Target, a Barstar family protein from an Erysipelotrichia bacterium: MNIYILNGKMFTTKKEAYSYLKRILPLPTYFSNNLDSLYDCLVDYLQNATIILINQKDLLDNLNDYGKNIIDVFEDVTKNVENFTFIKQ

Starting minibinder: GDPAKEFRELLKEVAEEIKKAAKVEVISDPGGEVYTIVFNLSKDAKQLERFIEVLEKLIKKLDKEKNKALIDLLKDIAKVVKKKLKKLQ

A model of the two together, with the target as the first chain:
Amino acid sequence: MNIYILNGKMFTTKKEAYSYLKRILPLPTYFSNNLDSLYDCLVDYLQNATIILINQKDLLDNLNDYGKNIIDVFEDVTKNVENFTFIKQ
Amino acid sequence: GDPAKEFRELLKEVAEEIKKAAKVEVISDPGGEVYTIVFNLSKDAKQLERFIEVLEKLIKKLDKEKNKALIDLLKDIAKVVKKKLKKLQ
């Protein structure tokens, strides 16, 4: 049972956001640095994880609509995976 | 403040109590920016109960005005751990 506290300050650009996620989350080597791949990998590899996103304002300030799309991926996984938990602050 | 940095500093003070209930990994750069904090939670209900007690004690000790973001984070962690504890019982 893992709790990952992700820091929204690390989501500075699209490239840095995916670099950060790959460093922290157990994503497979075939992860393709896009929203569809992120969704699929979260469903397949983080089925029992909890993600707490802190500093979400920084993420949204840095990435705007794309940042919202990243957050939506985590929320969509929560809807489709019973034991996946996403909390944002 | 940055709740991740505040939590890292708090962990230095209470590491022995928290380590009894969870393996904690703090990932940061050399400049002290905290990338993330990962908890690998015990499956032992007594250890999880102790972890919750430690978190709630810390929440009571912290200055509500100075540590608001950290308190919110500790509350979210405690909520997740309580949910996991119920599944073990």
């Amino acid at each position: 049972m893992n709790i990952y506290i992700l820091n929204g300050k690390m989501f500075t650009t699209k490239k840095e956001a995916y670099s950060y996620l790959k460093r922290i989350l157990p994503l497979p080597t075939y992860f393709s640095n896009n929203l569809d791949s992120l969704y699929d990998c979260l469903v397949d590899y983080l089925q029992n994880a909890t993600i707490i996103l802190i500093n979400q304002k920084d993420l949204l300030d840095n990435l705007n609509d794309y940042g919202k799309n990243i957050i939506d991926v985590f929320e969509d996984v929560t809807k489709n995976v019973e034991n996946f938990t996403f909390i944002k602050q | 403040g940055d709740p991740a940095k505040e939590f890292r500093e708090l962990l230095k003070e209470v590491a022995e109590e928290i380590k009894k209930a969870a393996k904690v990994e703090v990932i940061s750069d050399p400049g002290g920016e905290v990338y993330t904090i990962v908890f690998n939670l015990s499956k032992d209900a007594k250890q999880l109960e102790r972890f919750i007690e430690v978190l709630e004690k810390l929440i009571k000790k912290l200055d509500k005005e100075k540590n608001k973001a950290l308190i919110d984070l500790l509350k979210d962690i405690a909520k997740v751990v309580k949910k996991k504890l119920k599944k073990l019982q």

All structures and binding outcomes here are computed predictions, not assay measurements.

## Design 1: Asp76Glu

Asp76, in the binder's third helix, rests against target Ile87 and hydrogen-bonds to target Gln89. Replacing it with glutamate is predicted to diminish binding, so the starting design remains the baseline. Glu76 still touches Ile87 but loses the hydrogen bond. The charge is unchanged, which suggests that the extra methylene carries the carboxylate out of position.

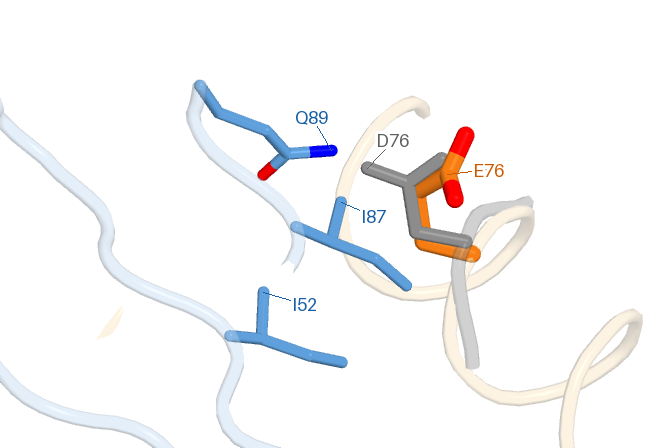
Asp76Glu beside target Ile52, Ile87 and Gln89, with the old side chain gray, the new one orange and target residues blue. Here and below, any dashes link polar atoms that lie close in one sampled model; the description keeps to bonds found in a majority of the models.

## Design 2: Glu33Asp/Leu73Lys

The binder's loop residue Glu33 touches target Met10, while Leu73, in the third helix, sits against target Ile5, Ile52 and Ile54. The modelled interaction gets much weaker, and no reliable complex emerges. Pushing a charged lysine into a patch of isoleucines is the likelier cause, though the shorter loop residue may contribute.

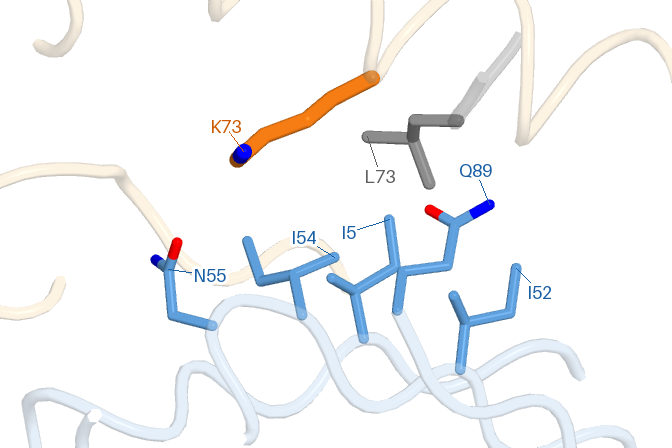
Leu73Lys with target Ile5, Ile52, Ile54, Asn55 and Gln89.

## Design 3: Asp2Asn/Leu73Ile

Asp2, near the binder's N-terminus, hydrogen-bonds to target Asn55, and Leu73 spans the isoleucine patch. This pair comes out behind in the prediction. Asn2 finds no lasting partner, Ile73 reaches only Ile54, and binder Ile37 and Ile77 lose touch with target Ile5. Isoleucine branches closer to the backbone than leucine and may fit the patch less well, but the lost hydrogen bond could also matter.

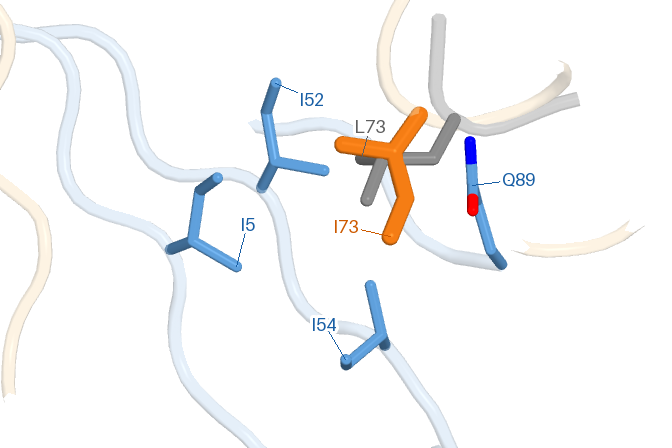
Leu73Ile with target Ile5, Ile52, Ile54 and Gln89.

## Design 4: Val80Ile

Val80, further along the binder's third helix, meets target Ile3 and Thr50. With isoleucine here, the design is predicted to bind worse. Ile80 keeps both partners and adds target Met1 and Ile87, yet binder Ile77 loses target Ile5 and binder Tyr35 no longer nestles against target Tyr20. The extra methyl group may shift the binder enough to loosen the fit elsewhere.

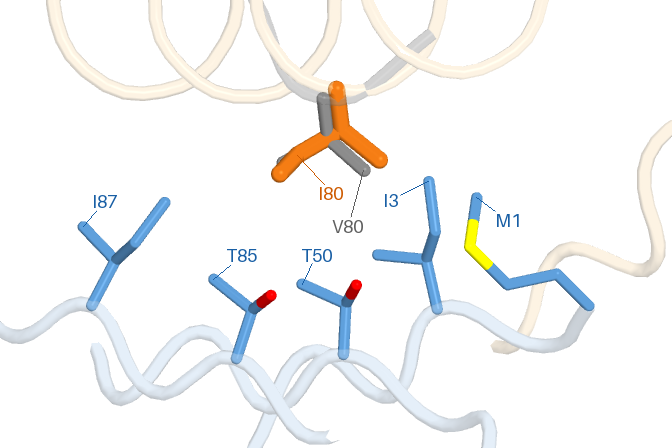
Val80Ile among target Met1, Ile3, Thr50, Thr85 and Ile87.

## Design 5: Phe7Tyr/Glu33Met

Phe7, in the binder's first helix, leans on target Ile5, and Glu33 lies against target Met10. Together these replacements are predicted to be harmful. Tyr7 only grazes target Ile54, and Met33 makes no consistent contact. Binder Asp29 gains a salt bridge to target Arg23, but binder Pro3, Ile27 and Val34 lose contacts. The added hydroxyl may suit the nonpolar surroundings of Ile5 poorly, although neither replacement is tested alone.

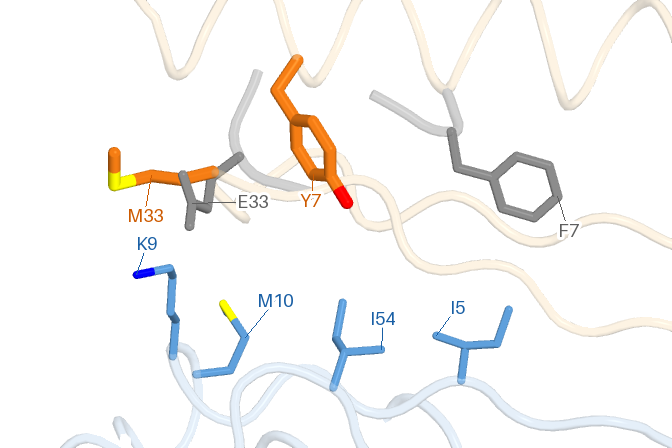
Phe7Tyr and Glu33Met with target Ile5, Lys9, Met10 and Ile54.

## Design 6: Tyr35Ile/Leu41Met

Both positions lie in the binder's second strand. Tyr35 touches target Met10, Tyr20 and Arg23, and its backbone hydrogen-bonds to Tyr20. Leu41 pairs backbones with target Met1 and contacts Met1 and Ile3. The design falls far behind in the prediction, with no dependable binding position. Isoleucine may be unable to cover the broad surface that the tyrosine ring does, but this pair alone cannot assign the blame.

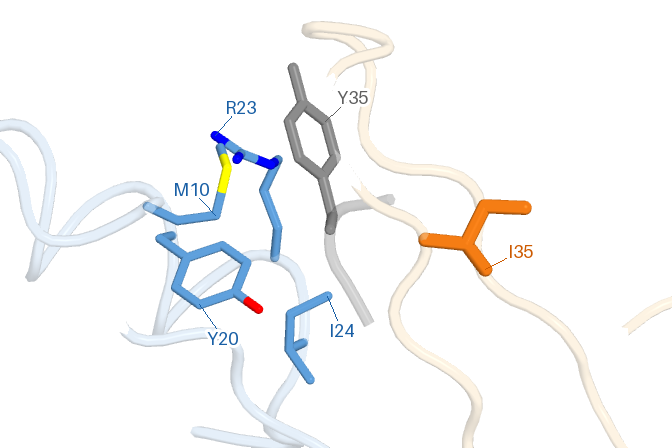
Tyr35Ile with target Met10, Tyr20, Arg23 and Ile24.

## Design 7: Asp72Tyr/Leu73Phe

In the binder's third helix, Asp72 hydrogen-bonds through its backbone to target Gln89, next to Leu73 on the isoleucine patch. Placing aromatics at both is predicted to diminish binding sharply. The complex is too uncertain to read contacts from. Phenylalanine keeps position 73 hydrophobic, so crowding by one or both rings is a plausible explanation.

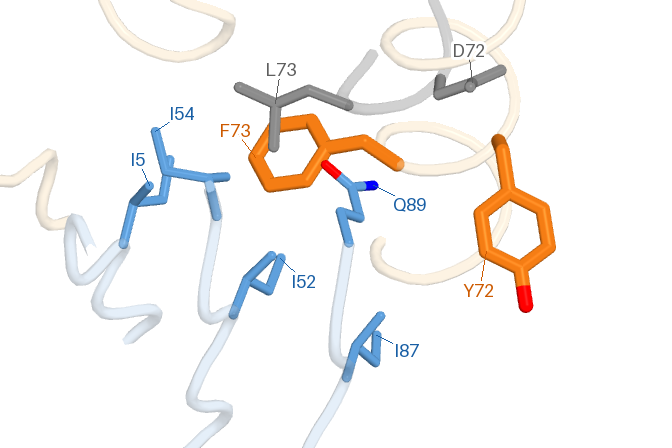
Asp72Tyr and Leu73Phe with target Ile5, Ile52, Ile54, Ile87 and Gln89.

## Design 8: Val34Asn/Leu41Met

The backbone of binder loop residue Val34 hydrogen-bonds to target Asn7, and Leu41 lies against target Met1 and Ile3. The pair is predicted to be harmless, with no clear gain, and the baseline stays. Met41 preserves leucine's contacts and backbone pairing. Asn34 trades the hydrogen bond for contact with Asn7 and Met10, while binder Glu33 and Tyr35 lose Met10. Methionine appears tolerable at 41, which points to Tyr35Ile as the main problem in design 6.

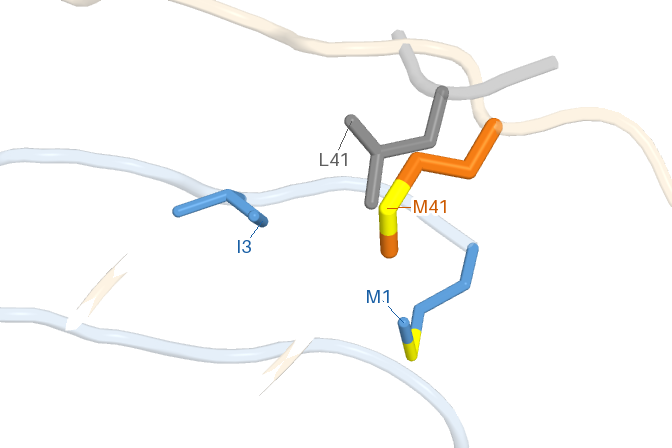
Leu41Met beside target Met1 and Ile3.

## Design 9: Ile77Glu

Ile77, in the binder's third helix, touches target Ile5. Glutamate here is predicted to bind far worse, and the binder has no well-defined placement. A carboxylate in this nonpolar setting would probably shed water without finding a partner, and it might disturb the binder's own core too.

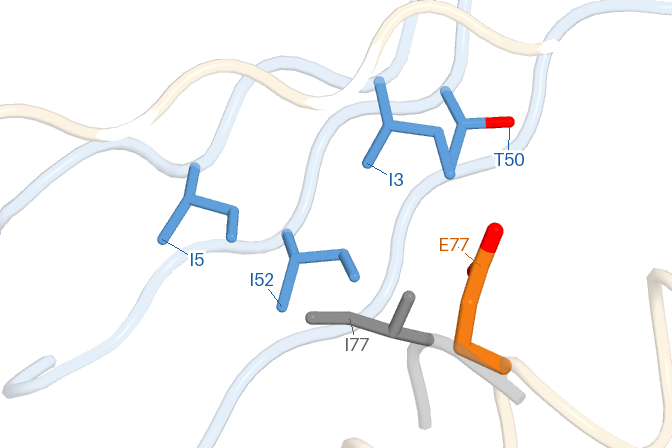
Ile77Glu laid onto the earlier design's pose, with target Ile3, Ile5, Thr50 and Ile52.

## Design 10: Val80Tyr

Binder Val80, which contacts target Ile3 and Thr50, now becomes tyrosine. The modelled interaction gets far weaker, leaving no trustworthy arrangement of the chains. Taken with the milder setback from isoleucine, this suggests that the site has little room beyond a valine.

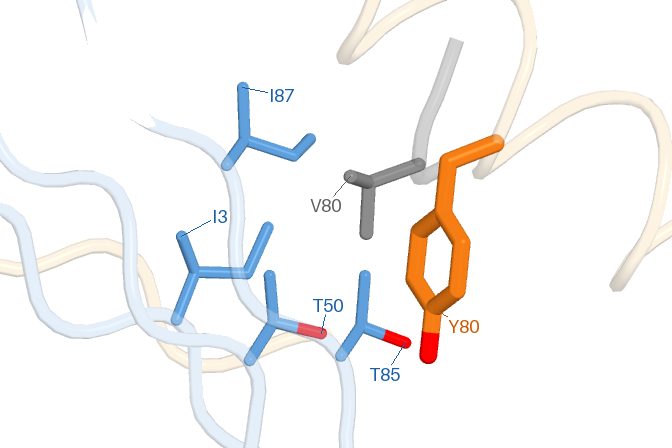
Val80Tyr laid onto the earlier design's pose, with target Ile3, Thr50, Thr85 and Ile87.

## Design 11: Ile37Thr/Lys87Arg

Ile37, in the binder's second strand, both pairs backbones with target Ile5 and presses its side chain against it. Binder Lys87, late in the third helix, hydrogen-bonds to target Asn83. The combination is predicted to be very harmful, and no convincing complex forms. Arginine retains lysine's charge, so suspicion falls on threonine, which is smaller than isoleucine and brings a hydroxyl to a hydrophobic contact.

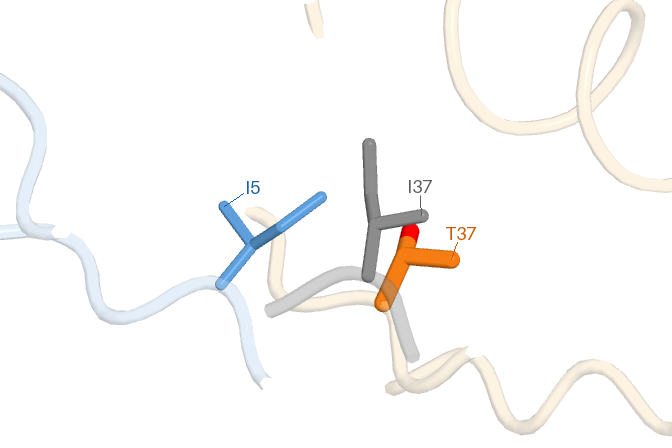
Ile37Thr beside target Ile5.

## Design 12: Ile37Leu/Leu73Ser

Binder Ile37 and Leu73 both bear on target Ile5, with Leu73 also covering Ile52 and Ile54. This design comes out far behind in the prediction, and its position on the target is unresolved. Serine probably leaves the isoleucine patch uncovered, while leucine lacks the beta branching that favors a strand. Either or both could be responsible.

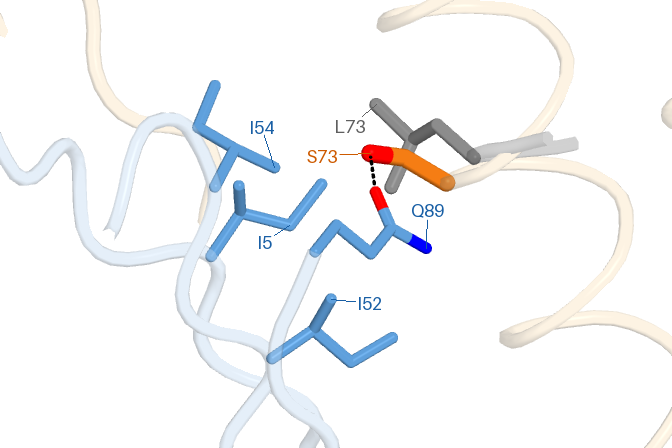
Leu73Ser with target Ile5, Ile52, Ile54 and Gln89.

## Design 13: Asn40Asp/Asp76Ala

Asn40, in the binder's second strand, hydrogen-bonds to target Asn2, while binder Asp76 engages target Ile87 and Gln89. Replacing both is predicted to diminish binding greatly. Asp40 touches Asn2 without the hydrogen bond, and Ala76 merely brushes target Ile52 and Gln89. Binder Pro3, Glu33 and Val34 also lose contacts. As in design 1, the loss of Asp76's bond to Gln89 may be costly, here perhaps compounded by the loss at position 40.

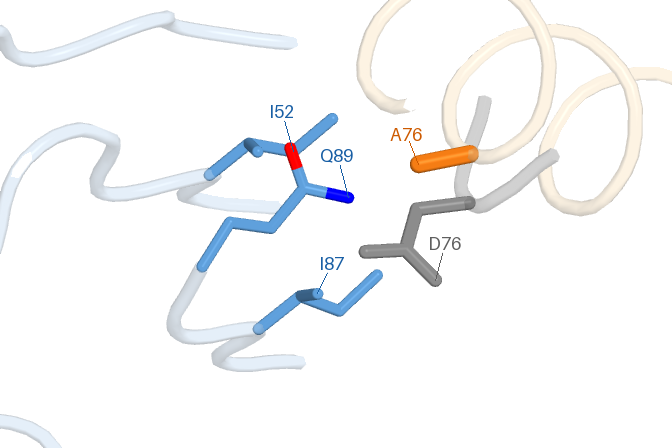
Asp76Ala with target Ile52, Ile87 and Gln89.

## Design 14: Thr36Ser/Lys87Arg

Thr36, in the binder's second strand, hydrogen-bonds to the backbone of target Ile5 and touches target Ile24. Binder Lys87 bonds to target Asn83. The pair is predicted to boost binding and becomes the baseline. Ser36 keeps both of threonine's interactions, and Arg87 keeps its hydrogen bond while also lying against Asn83. Arginine's broader end group or serine's smaller size may ease the fit, but the credit cannot be divided. The result also supports Ile37Thr as the liability in design 11.

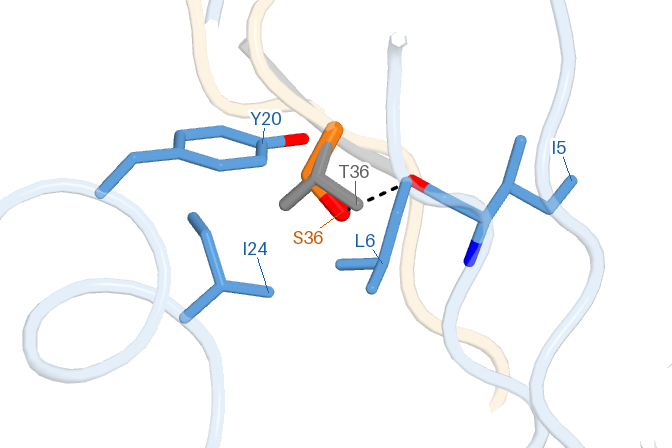
Thr36Ser with target Ile5, Leu6, Tyr20 and Ile24.

## Design 15: Val34Asn/Val38Ile

Binder Val34 makes a backbone hydrogen bond to target Asn7, and Val38, in the second strand, touches target Tyr4. The modelled interaction gets stronger, and both replacements join Ser36 and Arg87 in the baseline. Ile38 reaches target Ile24 as well as Tyr4, and Asn34 settles against target Lys9 and Met10. Binder Ile27 and Ser28 pick up target Arg23, and binder Asp29 takes up contact with Met10 as Tyr35 lets go. Since Val34Asn brought no gain in design 8, the longer hydrophobic side chain at 38 is the likelier contributor, though the backgrounds differ.

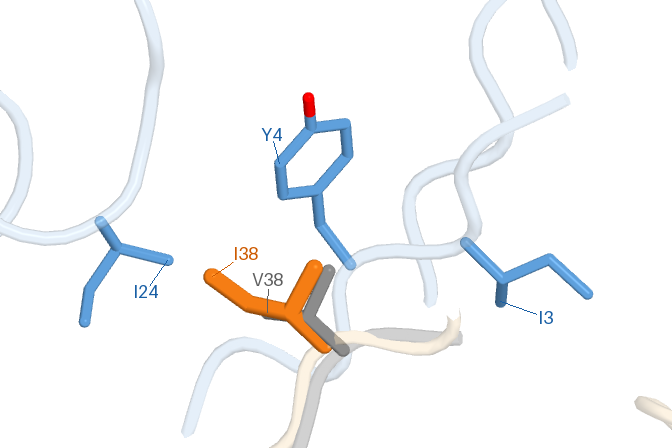
Val38Ile with target Ile3, Tyr4 and Ile24.

## Design 16: Asp72Lys

Binder Asp72 engages target Gln89 through a backbone hydrogen bond. Lysine comes out ahead in the prediction and is carried into the baseline. It keeps that bond and adds close contact with Gln89, which binder Leu73 now touches too. The longer side chain probably offers more surface to this residue. Its positive charge might also suit the end of the modelled target chain, although no salt bridge appears.

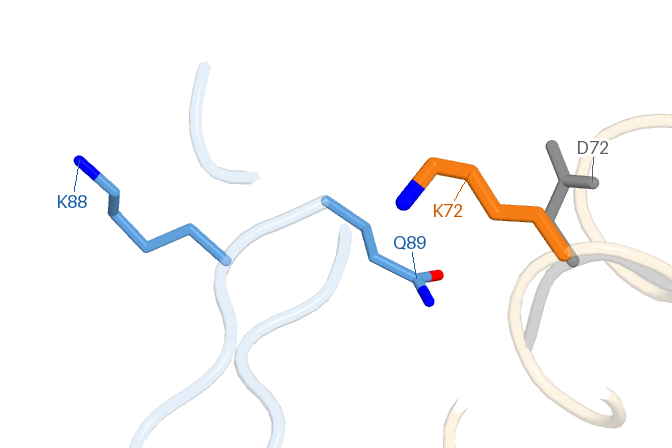
Asp72Lys beside target Lys88 and Gln89.

## Design 17: Ala4Trp/Lys84Trp

Ala4, in the binder's first helix, only skims target Asn7 and Ile54. Lys84, in the third, touches target Met1 and hydrogen-bonds to the backbone of target Asn48. With tryptophan at both, the design is predicted to bind worse than the baseline. Trp4 rests on Ile54 and Trp84 on Met1, but the bond to Asn48 disappears, as do those from binder Asp2 to target Asn55 and binder Tyr35 to target Asn7. The added hydrophobic contact apparently does not repay these polar losses.

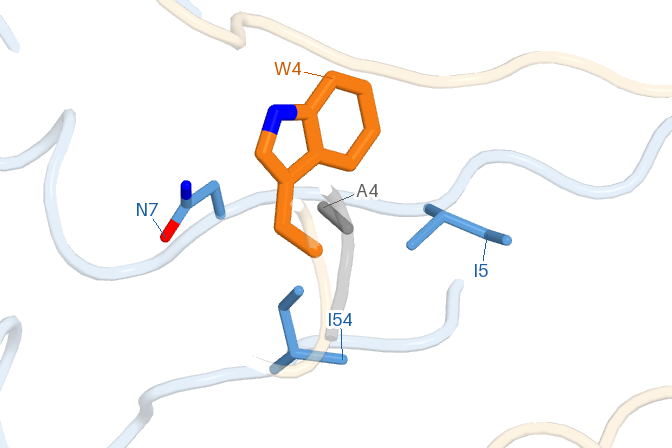
Ala4Trp with target Ile5, Asn7 and Ile54.

## Design 18: Asp29Leu/Val80Gln

In the baseline, binder loop residue Asp29 touches target Met10, and binder Val80 touches target Thr50. The two replacements are predicted to be strongly harmful. Leu29 retains Met10, and Gln80 reaches target Ile87 as well as Thr50. However, binder Leu73 loses target Ile54, Asn34 loses target Lys9, and Arg87 no longer bonds to target Asn83. A larger residue at 80 again seems to unsettle the interface, though Asp29Leu may share the cost.

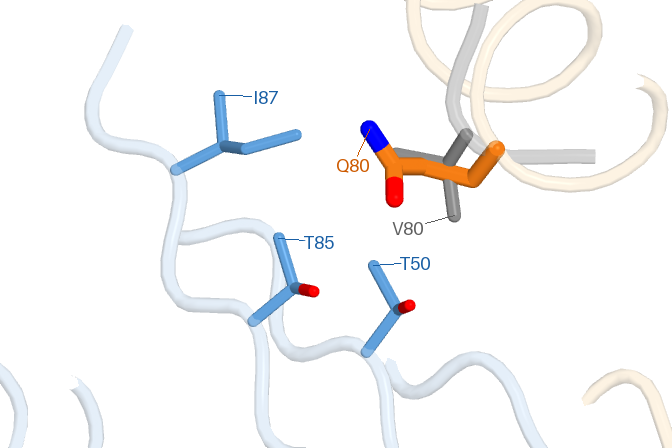
Val80Gln with target Thr50, Thr85 and Ile87.

## Design 19: Phe7Arg

Binder Phe7 still leans on target Ile5. With arginine in its place, the design is predicted to bind much worse. Arg7 holds no stable contact with the target, and binder Asp2 loses its hydrogen bond to target Asn55. Along with design 5, this suggests that a fully nonpolar side chain helps seat the first helix.

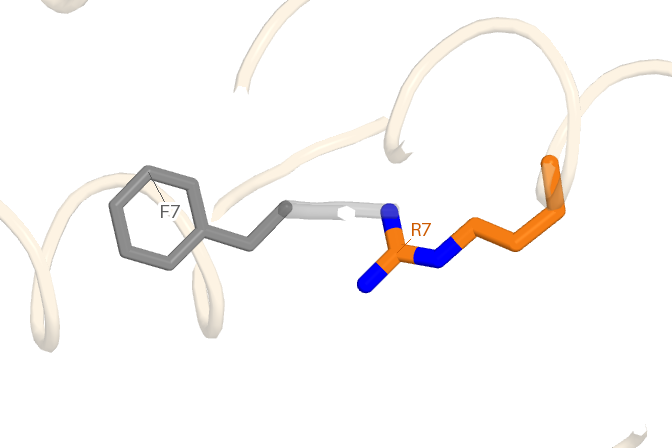
Phe7Arg, with the old binder laid onto the new pose and no target residue close enough to be drawn.

## What the predictions favor

Design 16 is the best overall. It carries Val34Asn/Thr36Ser/Val38Ile/Asp72Lys/Lys87Arg and is predicted to bind far better than the starting design, with a confidently modelled interface.

Final sequence: GDPAKEFRELLKEVAEEIKKAAKVEVISDPGGENYSIIFNLSKDAKQLERFIEVLEKLIKKLDKEKNKALIKLLKDIAKVVKKKLKRLQ

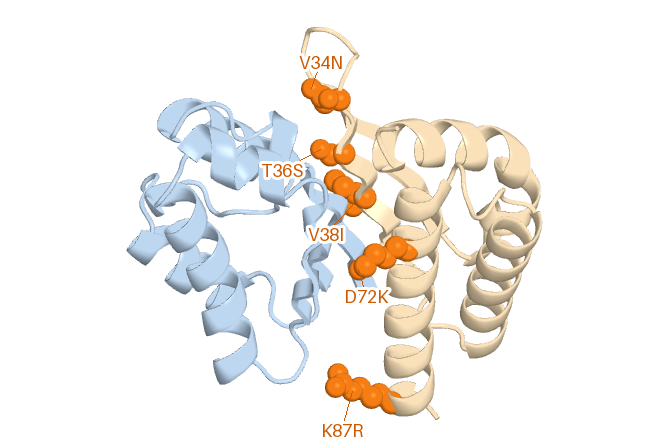
The final complex, with the target pale blue, the binder pale orange and side chains that differ from the start as orange spheres.

The predictions favor a binder strand that pairs with the target's N-terminal strand, with the backbones of Ile37, Phe39 and Leu41 bonding to target Ile5, Ile3 and Met1. Their side chains are hydrophobic, and methionine appears acceptable at 41. On the strand's other face, the best design sets a small hydroxyl residue, Ser36, against target Tyr20 and Ile24, and a branched hydrophobic one, Ile38, against Tyr4 and Ile24. Tyrosine appears worth keeping at 35.

The target's Ile5, Ile52 and Ile54 patch seems to need closely fitting nonpolar partners. That means retaining binder Phe7, Ile37 and Leu73, and Ile77 beside them, even though its direct contact comes and goes. Binder position 80, opposite target Thr50, does best with valine.

At the rim, the predictions favor polar side chains of suitable reach: Lys72 and Asp76 at target Gln89, Arg87 at Asn83, Lys84 at the Asn48 backbone, Asn40 at Asn2 and Asp2 at Asn55. Only the preferences at 72 and 76 rest on single replacements. The changes to avoid are putting charged or polar groups in the hydrophobic center, enlarging position 80, and giving up rim hydrogen bonds for added bulk.